The target is a response regulator from Pleurocapsales, a protein with a CheY-like receiver domain and an HD-GYP domain. The site is a largely hydrophobic patch of helix and loop, edged by charged residues.

Target sequence, which may cover only one domain: MSIQTRRILLIHPHDVIEEMMQLCLETIPDCEVITVNSGFEALEKASAEQIGAILLDLDETMPDLCWREICQNLRQNPLTNSIPLILLTATPQSQELLEFQQTKKIKAISKTFDLLNLTTQVSRLLKWN

Starting minibinder, 82 residues: SAALRAVRFKIEQLRVNIGNRERMAEALERALASGRLGGEEYEATKALLERVRRLHRKLQEELPRMAEDEAAVIAIDRATGN

The two are predicted to dock like this:
Amino acid sequence: MSIQTRRILLIHPHDVIEEMMQLCLETIPDCEVITVNSGFEALEKASAEQIGAILLDLDETMPDLCWREICQNLRQNPLTNSIPLILLTATPQSQELLEFQQTKKIKAISKTFDLLNLTTQVSRLLKWN
Amino acid sequence: SAALRAVRFKIEQLRVNIGNRERMAEALERALASGRLGGEEYEATKALLERVRRLHRKLQEELPRMAEDEAAVIAIDRATGN
Repeated sequence: MSIQTRRILLIHPHDVIEEMMQLCLETIPDCEVITVNSGFEALEKASAEQIGAILLDLDETMPDLCWREICQNLRQNPLTNSIPLILLTATPQSQELLEFQQTKKIKAISKTFDLLNLTTQVSRLLKWN
Repeated sequence: SAALRAVRFKIEQLRVNIGNRERMAEALERALASGRLGGEEYEATKALLERVRRLHRKLQEELPRMAEDEAAVIAIDRATGN
């Protein structure tokens, strides 16, 4: 009943990397991953499901919304505006992204080759360990 | 080039995660062999192992396609003087 408090919404194109991320992230105790492959699908699922954290890969392009629009819509909707949002990118140090993190309570982390290492970073950021 | 760096990042990501799959499978196999899993936990662990093995095969199949993509990007770079 209450064991589903650790639900991650993963926003990523449908590919083998998405499948790896899902499997790795689901090694977090009591964690379920819901994957979406578009911005509008992400907004719908975030408001309709009990989502504990959102992961968004900035280096992949969604067919409908850019990552800035996704983040803005998530923060403008009272149903989703408090959900932790973790941005994955190879270049987390960009000035735009540093400024974005300051004003939106959003964290950017560097993508790593090792997706188990990424899982550990995500779990630590969310304090789900 | 940016295209070449992106392809190489994905290739390395695949290589690392093929190794991770092997380690996960080994751990799950040890858990199944341990005799400490009963009923529901045993079946769930078996299902997870099958999922890990299936994904491992998909990763191995993807790697040569990414190598072809890298070769194509290198050829384009050479043709354009990069």

All structures and outcomes here are computed predictions, untested by experiment. Each candidate is built from and compared with the reference, the best design so far.

## Candidate 1

What happens on changing binder leucine 14 to methionine and arginine 51 to leucine?

Prediction: The candidate is inferior by the score. No reliable binding pose emerges. Binder Leu14 only grazes the target, whereas Arg51 forms a salt bridge with target Glu26. Leucine cannot replace that charge, although either mutation could be responsible.

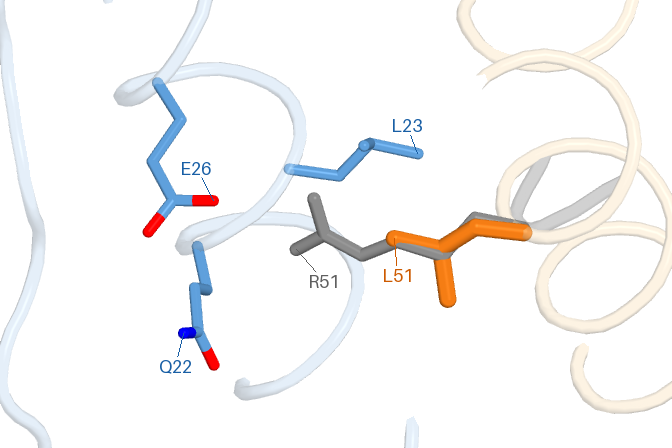
Arginine 51 (gray) to leucine (orange), overlaid on the earlier pose, with target Gln22, Leu23 and Glu26 (blue). These views use one predicted model apiece and draw its polar contacts as dashes; the text counts only contacts that most of the models share.

## Candidate 2

What about glutamine 60 to leucine and glutamate 68 to proline?

Prediction: This pair is superior by the score and enters the reference. Neither position steadily touches the target before or after, so the contacts do not explain the gain.

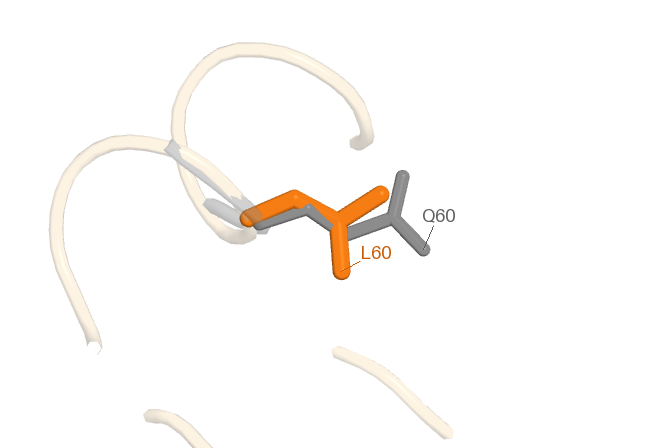
Glutamine 60 to leucine, with no target residue near enough to draw.

## Candidate 3

How does the binder fare with glutamate 12 to aspartate and leucine 59 to lysine?

Prediction: Binding is expected to weaken greatly, and the pose becomes uncertain. In the reference, binder Glu12 rests against target Phe113, and binder Leu59 against target Val16 and Met20. Burying a charged lysine among those hydrophobic side chains is probably costly.

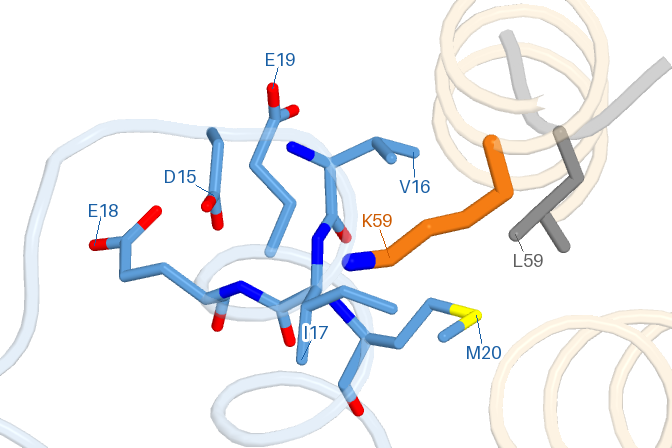
Leucine 59 to lysine, overlaid on the earlier pose, with target Val16, Glu19 and Met20.

## Candidate 4

What follows from lysine 10 to leucine and asparagine 17 to glutamate?

Prediction: The result is far inferior by the score, with no dependable pose. Binder Lys10 only brushes the target, but Asn17 hydrogen-bonds to the backbone of target Phe113 and Leu115. Glutamate lacks the amide's hydrogen-bond donor and adds a charge, a plausible source of the loss.

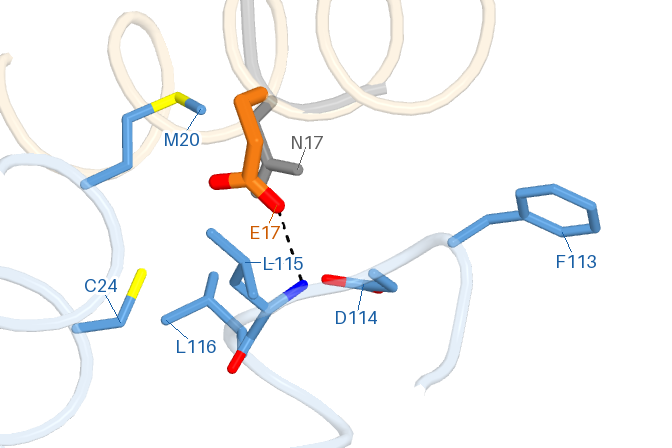
Asparagine 17 to glutamate, with target Met20, Phe113 and Leu115.

## Candidate 5

Where do asparagine 20 to glutamine and glutamate 62 to leucine lead?

Prediction: They are predicted to strengthen binding greatly, and both are carried forward. Binder Glu62 touches only target Val16, while Leu62 also reaches target Glu19, Met20 and Leu23. Leucine likely suits this oily surface better than a carboxylate does.

Binder Gln20 touches target Asp114 but gives up asparagine's hydrogen bond to it. The pose also shifts, letting binder Arg21 pair with that aspartate and binder Gln13 hydrogen-bond to the target Phe113 backbone, so neither mutation earns sole credit.

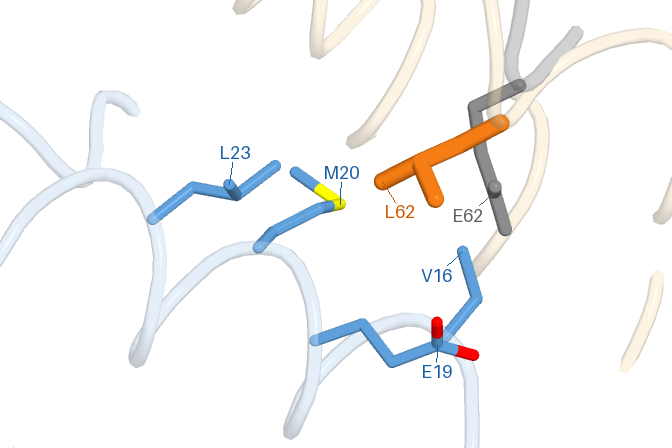
Glutamate 62 to leucine, the old binder overlaid on the new pose, with target Val16, Glu19, Met20 and Leu23.

## Candidate 6

What do glutamate 12 to glutamine and lysine 58 to arginine do?

Prediction: They leave the design far inferior by the score, and it cannot be placed reliably. Binder Glu12 only skims target Phe113, and binder Lys58 lies against target Leu23. Those contacts do not explain so large a loss from mild substitutions.

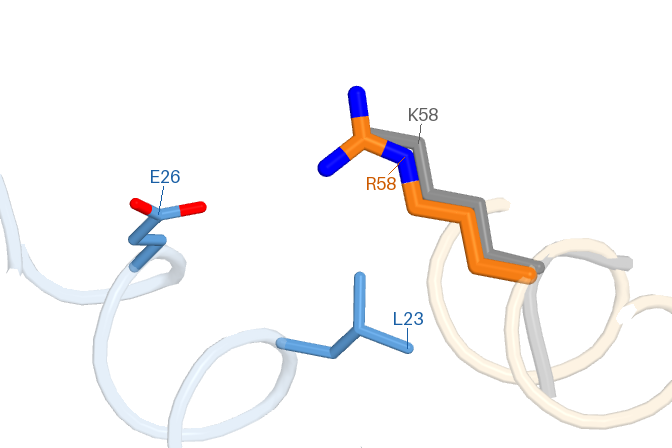
Lysine 58 to arginine, with target Leu23 and Glu26.

## Candidate 7

What comes of leucine 62 to glutamate and arginine 65 to glycine?

Prediction: Modelled binding weakens sharply, and no convincing pose remains. The pair removes binder Leu62 from its hydrophobic patch and the salt bridge between binder Arg65 and target Glu19. The new glutamate may also repel that acidic residue, while glycine tends to destabilize helices.

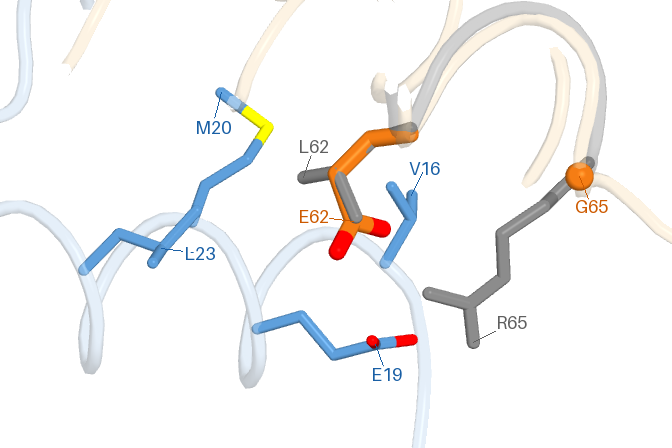
Leucine 62 to glutamate and arginine 65 to glycine, overlaid on the earlier pose, with target Val16, Glu19, Met20 and Leu23.

## Candidate 8

How about lysine 10 to phenylalanine and glutamate 12 to methionine?

Prediction: By the score, this is far inferior, and its pose is unresolved. Binder Glu12 contributes little contact, but in the current reference Lys10 forms a salt bridge with target Asp15 and touches target Val16 and Ile17. A rigid, uncharged ring may fit poorly there.

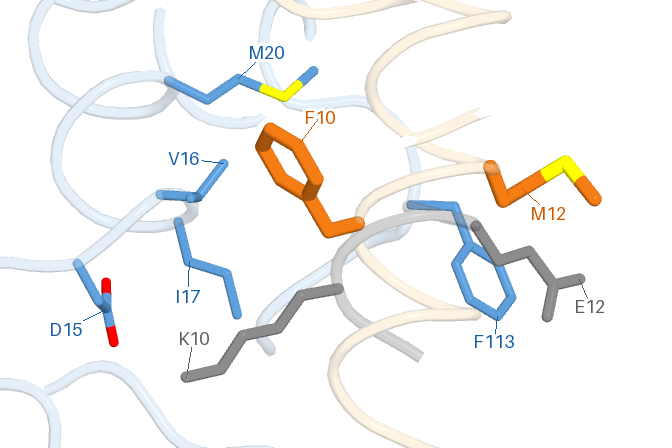
Lysine 10 to phenylalanine and glutamate 12 to methionine, with target Asp15, Val16, Ile17 and Phe113.

## Candidate 9

What is the effect of glutamate 12 to glutamine with leucine 62 to phenylalanine?

Prediction: Binding is predicted to weaken greatly, with no trustworthy pose. Phenylalanine may be too bulky for the place binder Leu62 occupies against the target helix. However, Gln12 also appears in candidate 6, so the ring cannot take all the blame with certainty.

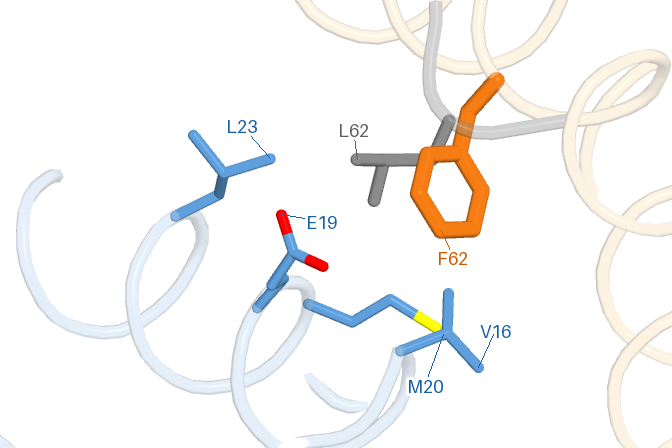
Leucine 62 to phenylalanine, overlaid on the earlier pose, with target Val16, Glu19, Met20 and Leu23.

## Candidate 10

What should we expect from glutamine 20 to asparagine and arginine 21 to leucine?

Prediction: The candidate is superior by the score and becomes the reference. Binder Asn20 regains its hydrogen bond to target Asp114 and its contact with target Leu116. Binder position 21 trades a salt bridge with that aspartate for packing against target Met20. As the pose shifts, binder Met24 meets target Leu23, while binder Lys10 loses target Asp15. The restored hydrogen bond and added hydrophobic contact seem to outweigh the losses.

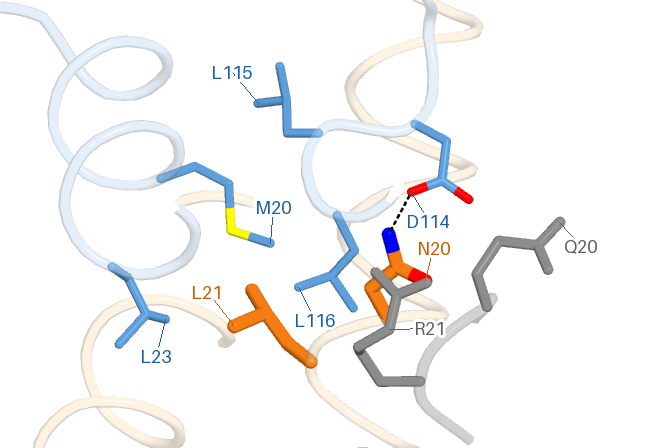
Glutamine 20 to asparagine and arginine 21 to leucine, with target Met20, Asp114 and Leu116.

## Candidate 11

How do asparagine 20 to tyrosine and leucine 55 to phenylalanine compare with the reference?

Prediction: They are far inferior by the score, leaving the pose in doubt. Tyrosine is unlikely to reproduce the hydrogen bond from binder Asn20 to target Asp114. Binder Leu55 nestles against target Glu19, Met20 and Leu23, where a ring may cause crowding.

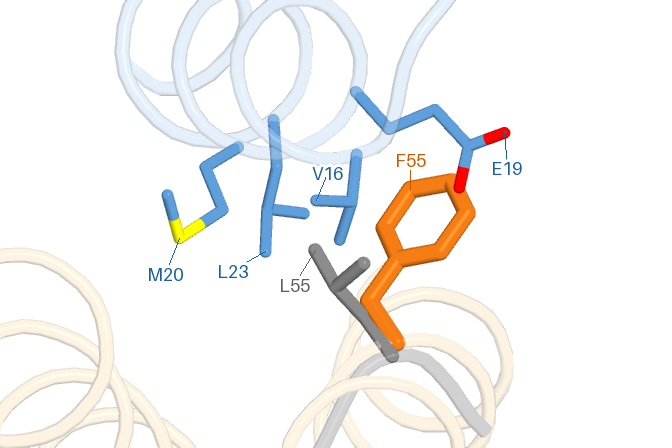
Leucine 55 to phenylalanine, with target Glu19, Met20 and Leu23.

## Candidate 12

And if leucine 55 to phenylalanine comes with leucine 59 to asparagine?

Prediction: Computed binding weakens greatly. Binder Phe55 keeps target Glu19 and Leu23 but loses Met20, and polar Asn59 hardly reaches target Val16, which leucine covers. Binder Asn17 also loses its hydrogen bonds to the target backbone, suggesting that altered packing on one helix disturbs the other.

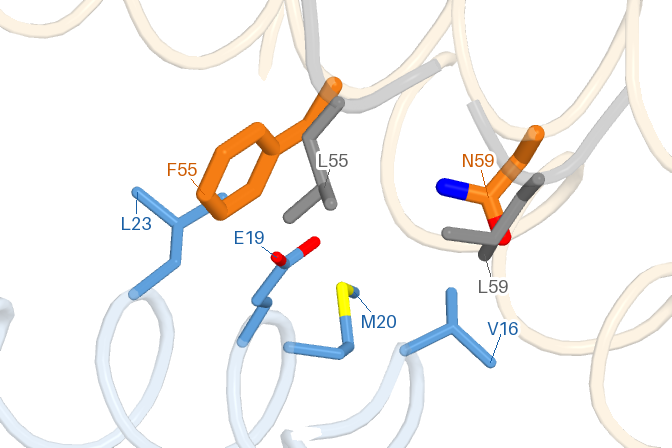
Leucine 55 to phenylalanine and leucine 59 to asparagine, with target Val16, Glu19, Met20 and Leu23.

## Candidate 13

What results from phenylalanine 9 to tyrosine and glutamine 13 to lysine?

Prediction: This design is far inferior by the score. Binder Phe9 spans target Lys111, Thr112 and Phe113, whereas tyrosine keeps only the last. Binder Lys13 retains glutamine's contacts with target Ile17 and Phe113 but sits near target Lys111, where the like charges probably repel.

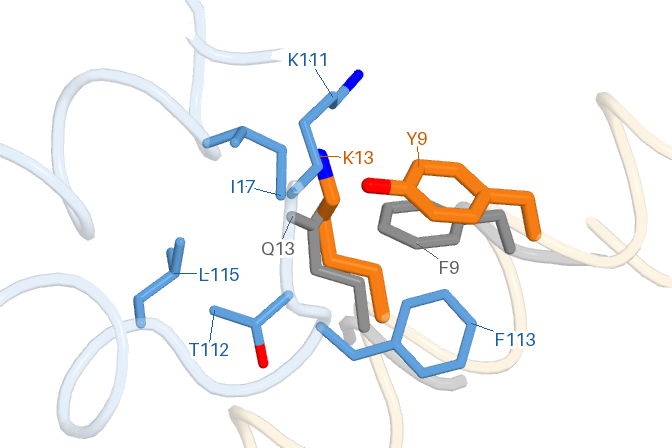
Glutamine 13 to lysine and phenylalanine 9 to tyrosine, with target Ile17, Lys111, Thr112 and Phe113.

## Candidate 14

Where do asparagine 20 to leucine and lysine 58 to tyrosine leave the design?

Prediction: Binding is expected to weaken markedly. Binder Leu20 still touches target Leu116 but cannot hydrogen-bond to target Asp114. Binder Tyr58 meets target Val16, giving up lysine's salt bridge to target Glu19. Nonpolar contact seems a poor substitute for these polar partnerships.

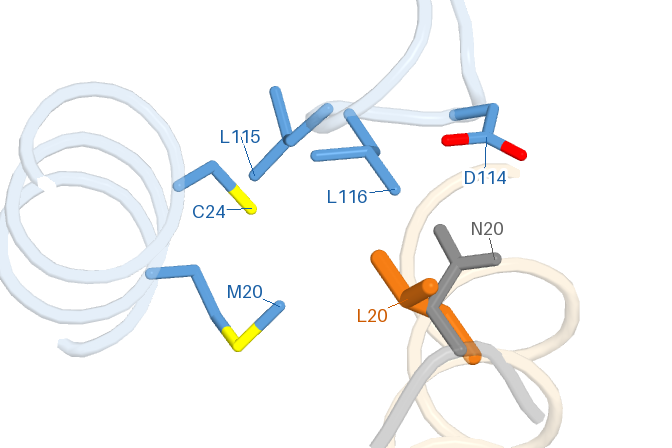
Asparagine 20 to leucine, with target Asp114, Leu115 and Leu116.

## Candidate 15

What happens with leucine 21 to methionine and arginine 51 to tyrosine?

Prediction: The pair is inferior by the score. Binder position 21 switches from target Met20 to Leu23. Binder Tyr51 keeps contact with target Leu23 and hydrogen-bonds to target Glu19, which may not repay the lost salt bridge with target Glu26.

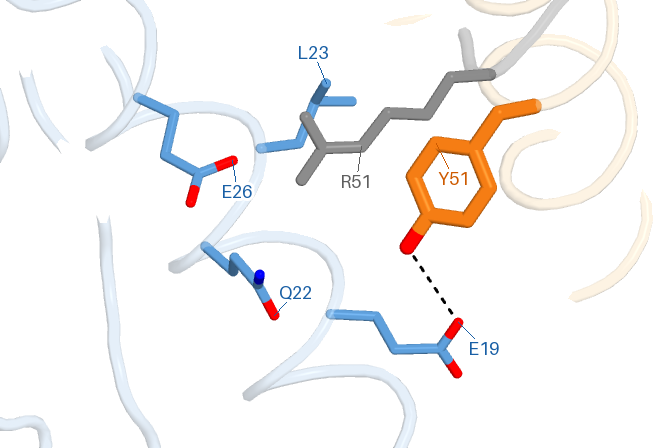
Arginine 51 to tyrosine, with target Glu19, Leu23 and Glu26.

## Candidate 16

How does glutamate 12 to valine fare alongside leucine 21 to isoleucine?

Prediction: The candidate is about level by the score, and the reference stays. Binder Val12 touches target Phe113 as glutamate does, and binder Ile21 keeps target Met20 while adding Leu23. Packing is largely preserved, and a charge at binder position 12 appears dispensable here.

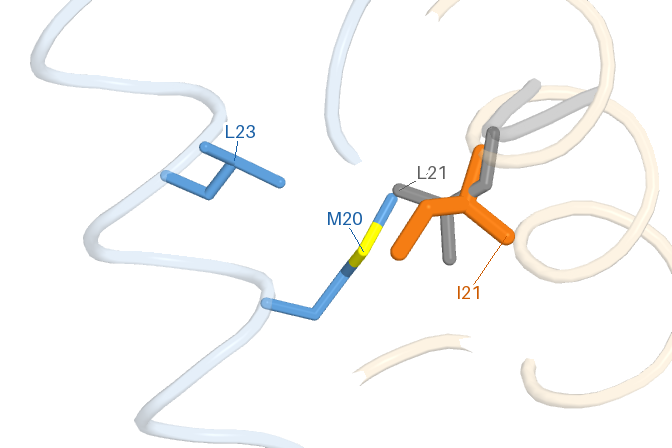
Leucine 21 to isoleucine, with target Met20 and Leu23.

## Candidate 17

What do asparagine 17 to valine and leucine 55 to methionine bring?

Prediction: They are predicted to weaken binding greatly, and no clear pose emerges. Valine's side chain cannot make the hydrogen bonds that binder Asn17 offers the target backbone, and flexible methionine may pack less snugly than binder Leu55.

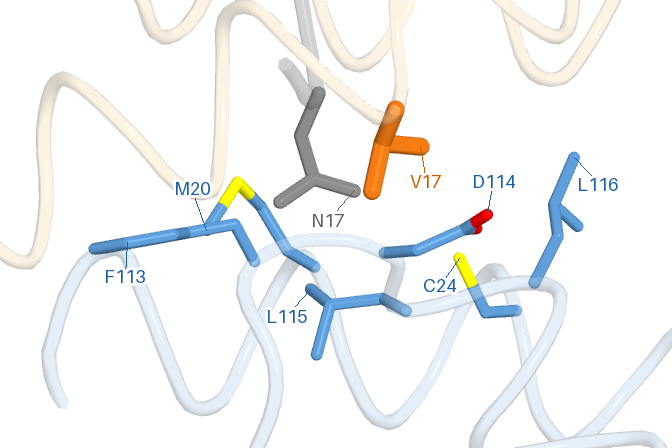
Asparagine 17 to valine, with target Met20, Phe113 and Leu115.

## What the target wants

Candidate 10 is the best design, far superior to the start by the score. It carries arginine 21 to leucine, glutamine 60 to leucine, glutamate 62 to leucine and glutamate 68 to proline, with Asn20 restored.

Final sequence: SAALRAVRFKIEQLRVNIGNLERMAEALERALASGRLGGEEYEATKALLERVRRLHRKLLELLPRMAPDEAAVIAIDRATGN

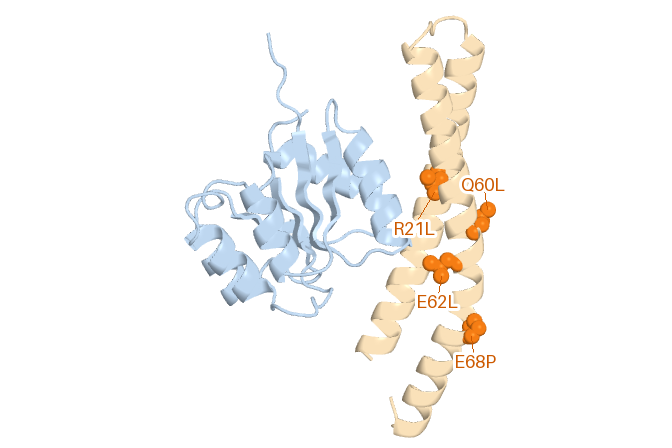
The final complex, with the target pale blue, the binder pale orange and side chains that differ from the start as orange spheres.

Because mutations come in pairs, preferences at single positions are inferences. Along the target's Val16, Met20 and Leu23, the predictions favor medium-sized aliphatic side chains: binder Leu55, Leu59 and Leu62, with leucine or isoleucine at 21. Charged, polar or aromatic replacements for those three leucines appear only in disfavored candidates.

Along the target stretch from Lys111 to Leu116, the predictions favor binder Phe9 and neutral Gln13 for packing, and the short amides of Asn17 and Asn20 for hydrogen bonds. At the acidic rim, they favor positive binder Arg51 and Lys58, facing target Glu26 and Glu19 respectively. They argue against trading these polar partners for hydrophobic bulk, and against placing a positive charge beside target Lys111.